# Substitutions in a nanobody against RlpA

The starting design was a 114-residue nanobody, modelled against the endolytic peptidoglycan transglycosylase RlpA from Pseudomonadota. Every structure and binding outcome here was computed, and none was measured.

Target sequence: MIVRAITVACVAFWLASAKGDAAGSCQRGVASFYGRWHHGKRTASGAPFDMNASTAASIRLPLGTMVLVTNLANGRSEVVRINDRGPYVRGRIIDLSQGTARRLGFEQAGLATVTVCVIRKAAAER

Starting nanobody: QVQLVESGGGLVQAGGSLRLSCAASGSTSGILMRGWYRQAPGKQRELVAAIINDGRIYYADSVKGRFTLSRDNAKNTVYLQMNSLKPEDTAVYYCNVIRSQMYWGQGTQVTVSS

A model of the two together, with the target as the first chain:
């Protein structure tokens, strides 16, 4: 059985995935938000989701990453912490807390075109 | 499109102070964030302080109460006042802005002797 050779390749995939998290990168895409249906439920970070906090979900960014999110329609910006995983929807790059979407001015529209810039990497474990 | 020039680095004894300046030129309208990062030898670049376009300021926990970020919009310049310096503050300090993308200065060395 040659299963162990495939396992080594999986380690390489993990290292390649980490390259997308570097400070100094920006990505443009569609944001949405999530709110009261998830409020109080455990996030991927282990902390309870607070719909009013400046937090977000990302597929790729490590938990604890700090990003600057800017709504391109109105120029409003918010610093948010990645504390959850998702969205698993083609074309969406980030799901914000409902409070963050309100402060960025797109809660009523439901979606916004944003830039997401990594401003602080997640802390390395010691 | 955005050029950044840092100044004010140098050698100082522990407990001392330095003031860093970063002047921006070129296409400076629409800057979303201005700030400072630092990189010590063998370590990753880390955010020190940043000001976003609405005036809110973020500081890293390790510098809160010792460092003060300020800006002069007329001069397109941000300043980092660094007080009560410690040897662990020794690093190359980089000015940063976010506009359409991130822009970086060339860096200025700060060395704090014990």
């Amino acid at each position: 059985m040659i299963v162990r050779a495939i396992t080594v390749a999986c380690v390489a995939f993990w290292l390649a995935s980490a390259k997308g998290d570097a400070a100094g990168s920006c990505q443009r895409g569609v944001a949405s938000f999530y709110g009261r249906w998830h409020h109080g439920k455990r996030t991927a970070s282990g902390a309870p989701f607070d719909m009013n906090a400046s937090t977000a979900a990302s597929i790729r960014l490590p938990l604890g990453t700090m990003v600057l999110v800017t709504n391109l329609a109105n120029g409003r910006s918010e610093v948010v912490r990645i504390n959850d995983r998702g969205p698993y929807v083609r074309g969406r790059i980030i799901d914000l807390s409902q409070g963050t979407a309100r402060r960025l001015g797109f809660e009523q529209a439901g979606l916004a075109t944003v830039t997401v810039c990594v401003i602080r990497k997640a802390a390395a474990e010691r | 499109q955005v050029q950044l020039v840092e100044s004010g680095g140098g050698l100082v004894q522990a407990g001392g102070s330095l003031r860093l300046s970063c002047a921006a030129s070129g296409s400076t309208s629409g800057i979303l964030m201005r700030g400072w990062y630092r990189q010590a030898p063998g370590k990753q670049r880390e955010l020190v302080a940043a000001i976003i376009n609405d005036g809110r300021i973020y500081y890293a926990d390790s510098v809160k109460g010792r460092f003060t970020l300020s800006r002069d919009n007329a001069k397109n310049t941000v300043y980092l006042q660094m007080n009560s310096l410690k040897p662990e503050d020794t690093a190359v300090y980089y000015c940063n802005v976010i506009r359409s993308q991130m822009y970086w200065g060339q860096g200025t060395q700060v060395t704090v002797s014990s």

Numbering runs sequentially along each chain, without an antibody scheme. Substitutions were always in the nanobody, and the residues described as being contacted belong to the target.

The nanobody sat mostly against the target's strands. In CDR1, L32 rested on T70 and M33 on I119. Framework Y37 touched I119 and hydrogen-bonded to its backbone, while framework L47 lay against I119 and R120. In CDR2, R56 bonded to the S77 backbone and formed a salt bridge with E78, and Y58 hydrogen-bonded to R120. In CDR3, I98 met L68 and C117, and M102 met G24 and I119.

Each round was compared with the parent, the best design up to that point.

## Round 1: M to F at position 102

M102 lay against the target's G24 and I119. With phenylalanine there, predicted affinity increased. F102 kept those contacts and added S25, C26 and C117, probably because a broad ring covers this patch more fully than a flexible chain. This variant became the parent.

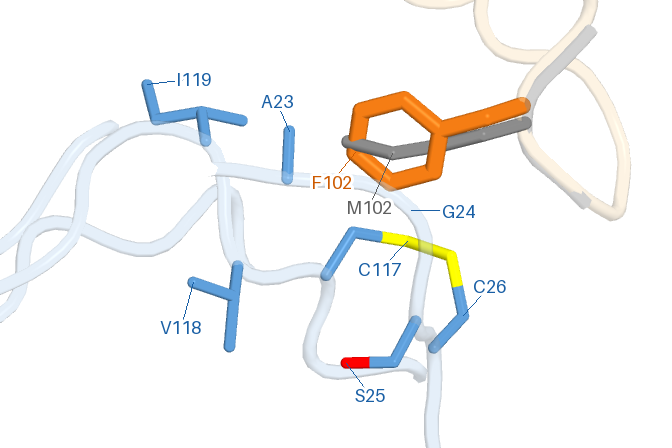
M to F at position 102 near the target's G24, C26, C117 and I119, with the old side chain gray, the new one orange and target residues blue. Only one of the repeated predictions is pictured each time, with dashes for its possible hydrogen bonds; the description keeps to bonds found in a majority of the models.

## Round 2: R to P at position 56

R56 bonded to the S77 backbone and paired with E78. The proline variant was expected to be a much weaker binder and could not be placed reliably on the target. Proline has neither charge nor a hydrogen-bond donor, and it may also have distorted CDR2.

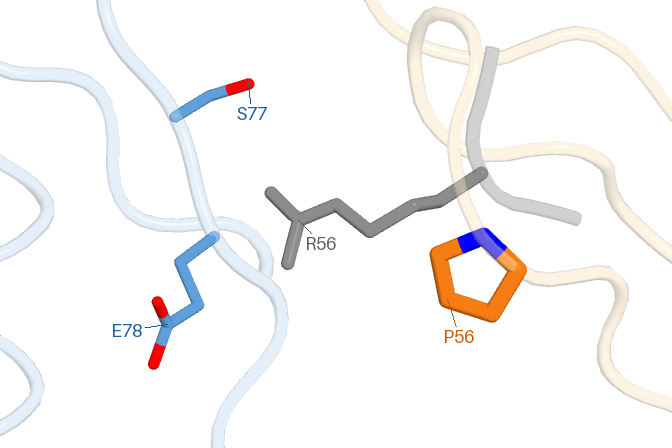
R to P at position 56, with the target's S77 and E78.

## Round 3: L to Q at position 32, I to K at 52, I to D at 98

L32 touched T70, I52 grazed L68, S77 and V79, and I98 rested on C117. Predicted affinity fell sharply, and no dependable binding arrangement emerged. Placing charges near largely nonpolar surface may have been costly, although the substitutions could not be judged separately.

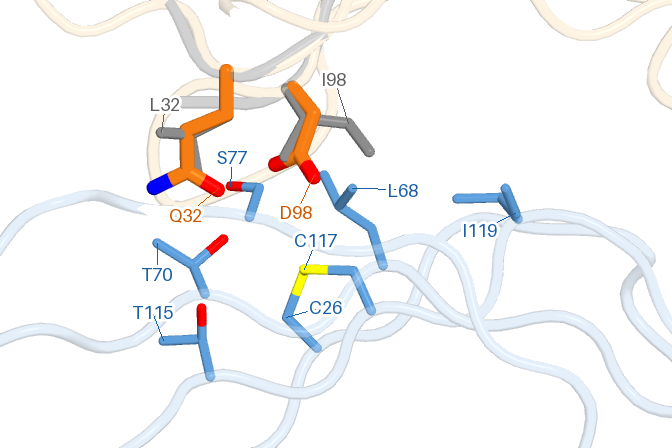
L to Q at position 32 and I to D at 98, overlaid on the parent's pose near the target's L68, T70 and C117.

## Round 4: N to D at position 53, Y to I at 58, Q to E at 101

N53 brushed G75, Y58 leaned on V79, and Q101 just reached C26. This combination was expected to bind far more weakly. Its placement was too uncertain to show whether the added negative charge or the lost aromatic ring mattered more.

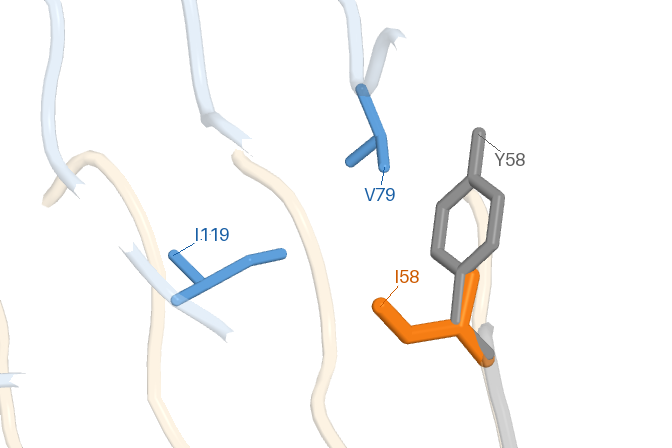
Y to I at position 58, overlaid on the parent's pose near the target's V79 and I119.

## Round 5: N to Q at position 53, Y to R at 58, F to Y at 102

N53 lay lightly against G75, Y58 touched V79, and F102 covered G24 through C26, C117 and I119. A large decrease in predicted affinity followed. With no trustworthy model of the complex, contacts offered no explanation.

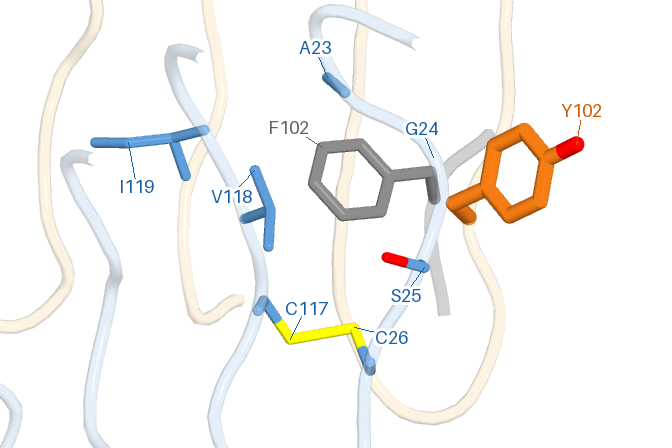
F to Y at position 102, overlaid on the parent's pose near the target's G24, C26, C117 and I119.

## Round 6: I to L at position 52, R to N at 56, F to Y at 102

I52 skimmed L68, S77 and V79, R56 held S77 and E78, and F102 occupied the patch around C117. Predicted affinity dropped steeply. The nanobody moved, with L52 settling on L68 and V79, and Y102 trading I119 for V118 and a hydrogen bond to its backbone. N56 had no lasting partner, so the new contacts may have failed to offset the lost salt bridge.

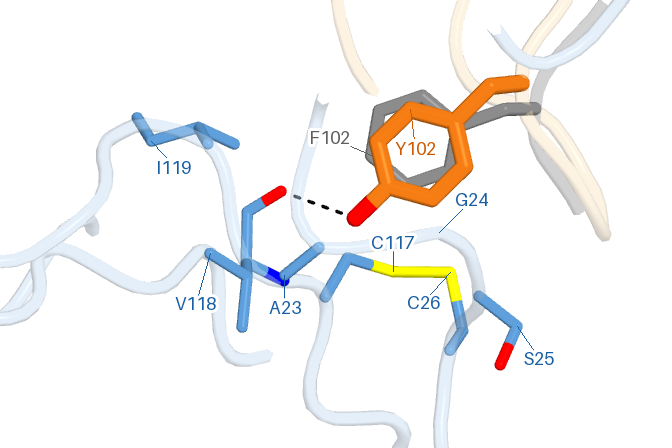
F to Y at position 102, with the target's G24, C117, V118 and I119.

## Round 7: R to N at position 56

Here only R56, the partner of S77 and E78, was replaced. The variant was expected to be a weaker binder. N56, shorter and neutral, made no persistent contact. Nonpolar contacts gained by the nanobody's L47, I52 and I98 apparently did not compensate. The milder loss than in round 6 suggested that the other substitutions there had added to the cost.

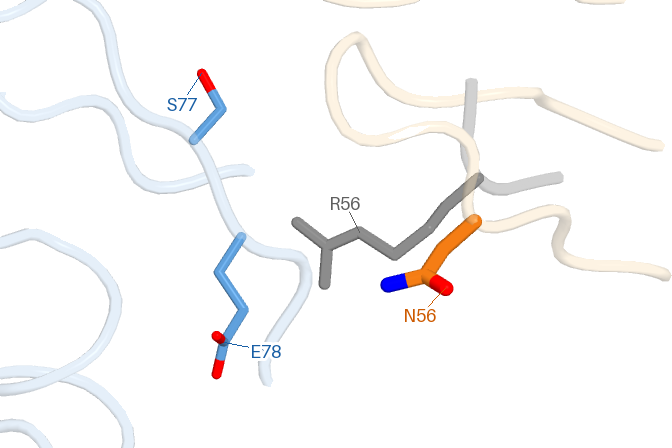
R to N at position 56, with the target's S77 and E78.

## Round 8: R to S at position 56

The parent's R56 reached both E78 and the S77 backbone. Serine lowered predicted affinity greatly. It held neither partner, and the nanobody changed position, suggesting that the long, charged arginine helped anchor CDR2.

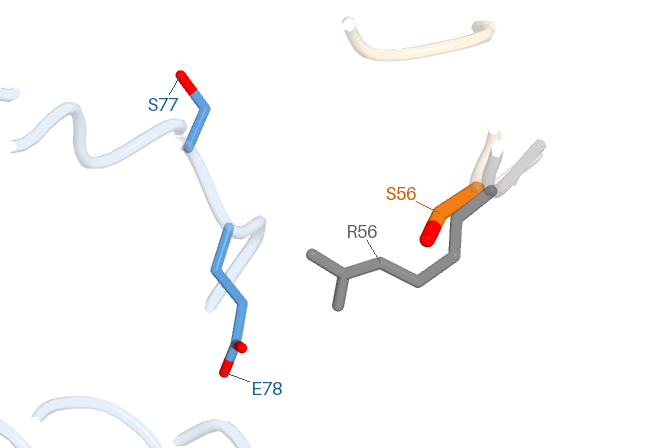
R to S at position 56, with the target's S77 and E78.

## Round 9: L to R at position 32, I to T at 52, D to T at 54

L32 rested on T70, I52 only grazed L68, S77 and V79, and D54 had no consistent partner. The resulting design was expected to be a stronger binder.

R32 kept T70 and added a hydrogen bond to T115. T52 lay against S77 and E78, and T54 touched R76 and hydrogen-bonded to E78. Both threonines and N53 now bonded to the S77 backbone, while R56 gave up that bond but kept its salt bridge. M33 gained L68 and L47 regained I119, whereas I98 lost C117 and F102 lost C26.

Small hydroxyl-bearing side chains plausibly suited the exposed backbone of this strand, and removing D54 may have eased repulsion from E78. The gain belonged to the set as a whole, which joined F102 in the new parent.

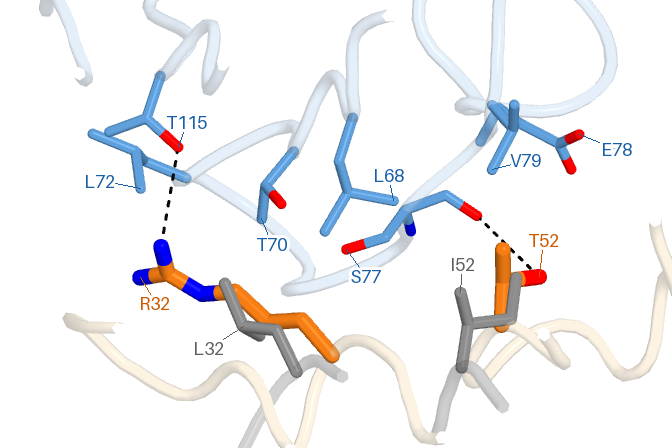
L to R at position 32 and I to T at 52, with the target's T70, S77, E78 and T115.

## Round 10: T to S at position 52, N to L at 53, R to E at 56

T52 bonded to the S77 backbone, and N53 to the backbones of G75 and S77. R56 paired with E78 while lying against the like-charged R103. Predicted affinity decreased greatly. None of the new residues held the target, and the nanobody shifted, its L47 and Y59 engaging R120. Lost hydrogen bonds and an acid facing E78 probably both contributed.

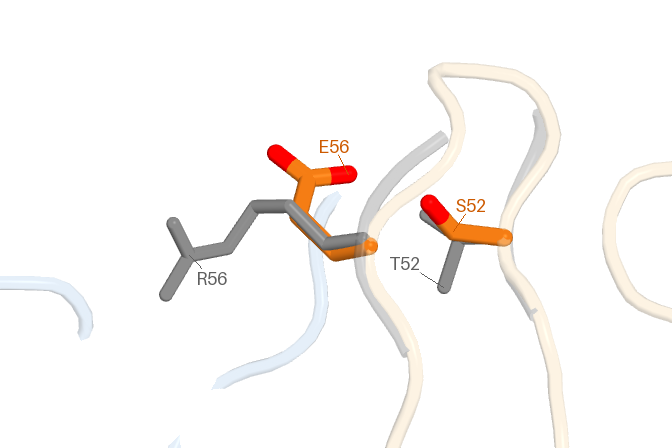
T to S at position 52 and R to E at 56, with the parent overlaid on the new pose and no target residue near enough to draw.

## Round 11: R to M at position 99

R99 in CDR3 had no regular contact with the target. Predicted affinity was essentially unchanged. M99 made no regular contact either, consistent with a position outside the interface, and the parent was retained.

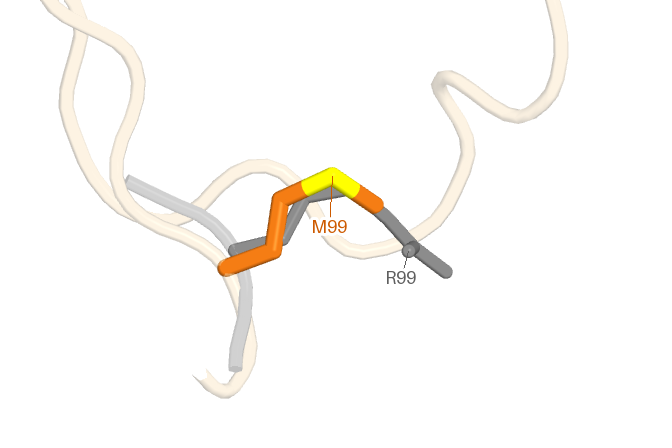
R to M at position 99, with no target residue near enough to draw.

## Round 12: T to I at position 52, R to Y at 56, F to Y at 102

T52 engaged S77 and E78, R56 paired with E78, and F102 touched A23, G24, C117 and I119. The variant was expected to be a much weaker binder. I52 and Y56 both turned to V79, and N53 lost its bond to S77. Y102 bonded to the backbones of A23 and V118, but this apparently could not repay the loss of polar contacts in CDR2.

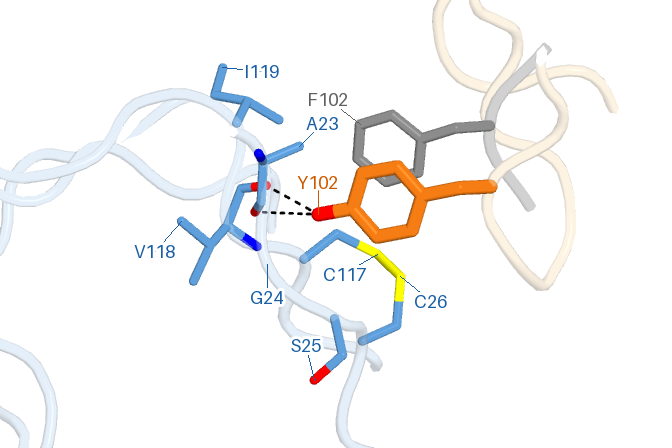
F to Y at position 102, with the target's A23, G24, C117 and V118.

## Round 13: R to H at position 32, N to L at 53, Y to D at 58

R32 touched T70 and bonded to T115, N53 bonded to G75 and S77, and Y58 touched M66 and bonded to R120. The predicted loss of affinity was large. The nanobody repositioned, with H32 bonding to the G75 backbone and D58 forming a salt bridge with R120. L53 found no partner and T52 lost S77, which may have outweighed the new charge pair.

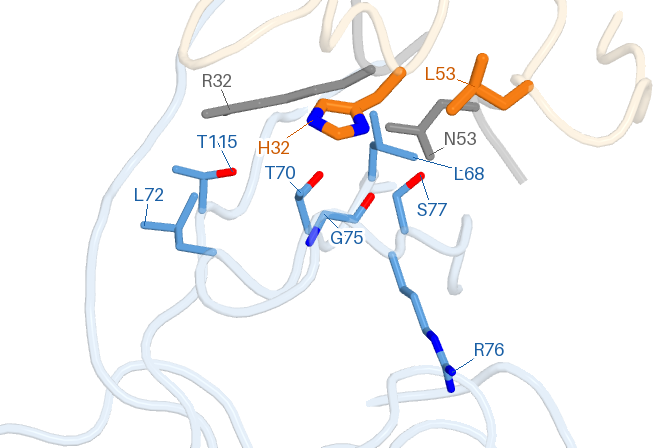
R to H at position 32 and N to L at 53, with the target's T70, G75, S77 and T115.

## Round 14: R to Y at position 56

R56 paired with E78 and lay against R103. Tyrosine alone decreased predicted affinity. Y56 rested on V79, and T54 also lost its bond to E78. The salt bridge therefore seemed worth keeping despite the nearby positive charge of R103.

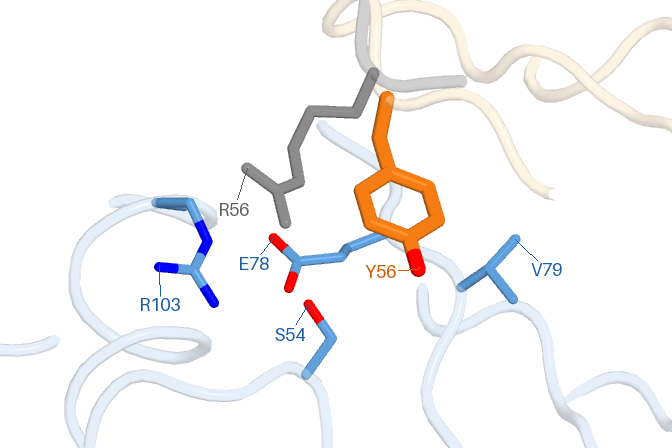
R to Y at position 56, with the target's E78, V79 and R103.

## Round 15: T to H at position 54

T54 touched R76 and hydrogen-bonded to E78 and the S77 backbone. The histidine variant was expected to bind more weakly. H54 kept only R76, and T52 lost its hold on S77 and E78. The ring probably could not reproduce the bonding geometry of a small hydroxyl group.

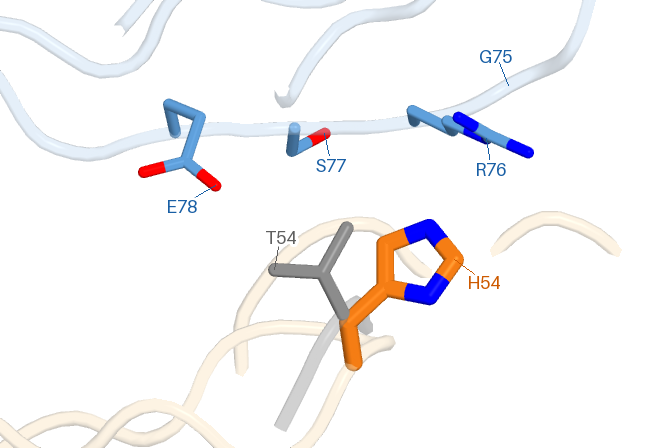
T to H at position 54, with the target's R76, S77 and E78.

## Round 16: T to Y at position 52, R to M at 56, Y to M at 58

T52 and R56 held the S77–E78 segment, while Y58 met M66 and R120. Predicted affinity declined markedly. In an altered orientation, Y52 lay against L68, V79 and I119, M56 against V79, and M58 against R120, while R32 left T115 for G75 and S77. Nonpolar contact again seemed a poor exchange for CDR2's polar bonds.

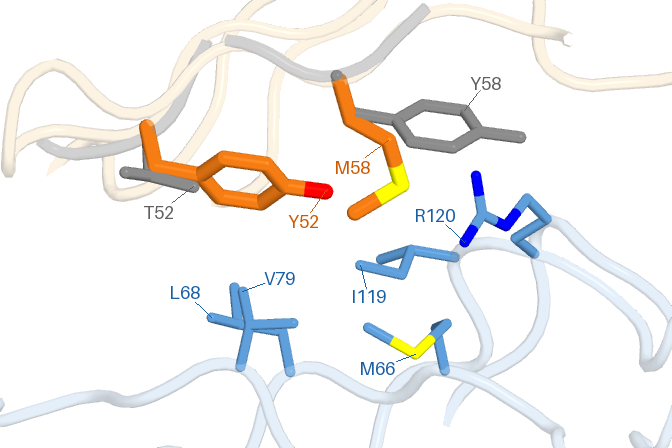
T to Y at position 52 and Y to M at 58, with the parent overlaid on the new pose near the target's M66, L68, V79, I119 and R120.

## Round 17: T to V at position 54

T54 rested on R76 and bonded to S77 and E78. With valine, which has a similar shape but a methyl in place of the hydroxyl, predicted affinity decreased. V54 retained R76 but made no hydrogen bonds, and T52 again lost S77 and E78. This pointed to the hydroxyl itself as a support for the neighbouring contacts.

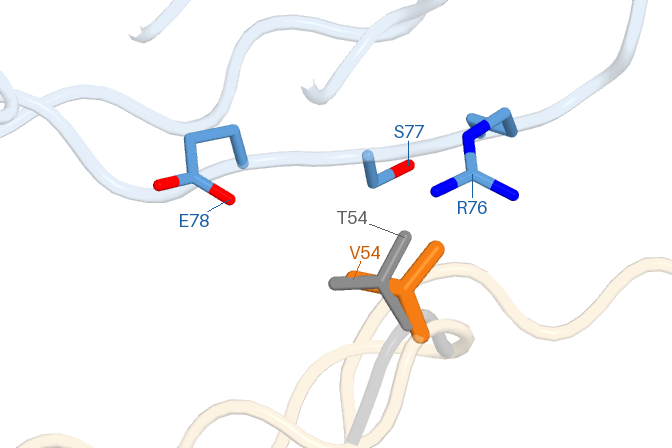
T to V at position 54, with the target's R76, S77 and E78.

## The best design and what the target favors

The round 9 design, carrying R32, T52, T54 and F102, was the best overall. It was expected to be a much stronger binder than the start, and its interface was modelled with confidence.

Final nanobody: QVQLVESGGGLVQAGGSLRLSCAASGSTSGIRMRGWYRQAPGKQRELVAAITNTGRIYYADSVKGRFTLSRDNAKNTVYLQMNSLKPEDTAVYYCNVIRSQFYWGQGTQVTVSS

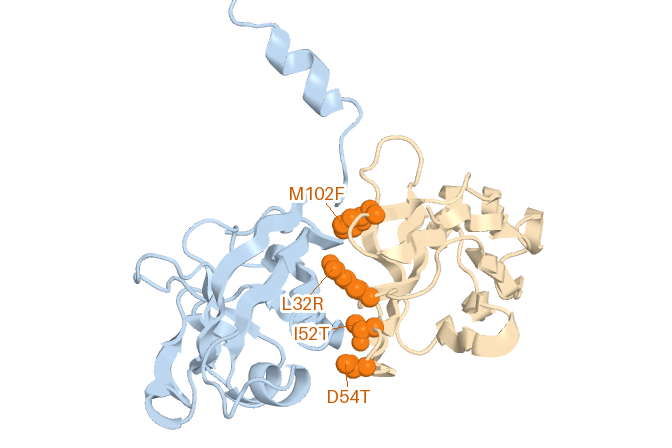
The final complex, with the target pale blue, the nanobody pale orange and side chains that differ from the start as orange spheres.

The predictions favored a polar CDR2 along the target's G75–E78 segment, with T52, N53 and T54 bonding to the backbone and R56 pairing with E78. The evidence was clearest for threonine at 54 and arginine at 56, where every single replacement lowered predicted affinity.

They also favored nonpolar coverage of the target's L68, C117 and I119, supplied by the nanobody's M33, Y37, L47, I98 and F102. Phenylalanine at 102 was the only gain traced to one substitution. R32 and Y58 added hydrogen bonds to the target's T115 and R120, although neither was tested alone, and position 99 tolerated methionine.

The changes to avoid, by these predictions, were removing the positive charge at 56, losing the hydroxyl at 54, and trading CDR2's polar bonds for nonpolar contact with the target's V79. Tyrosine at 102 and new acidic residues appeared only in unfavorable combinations, so their individual effects remained uncertain.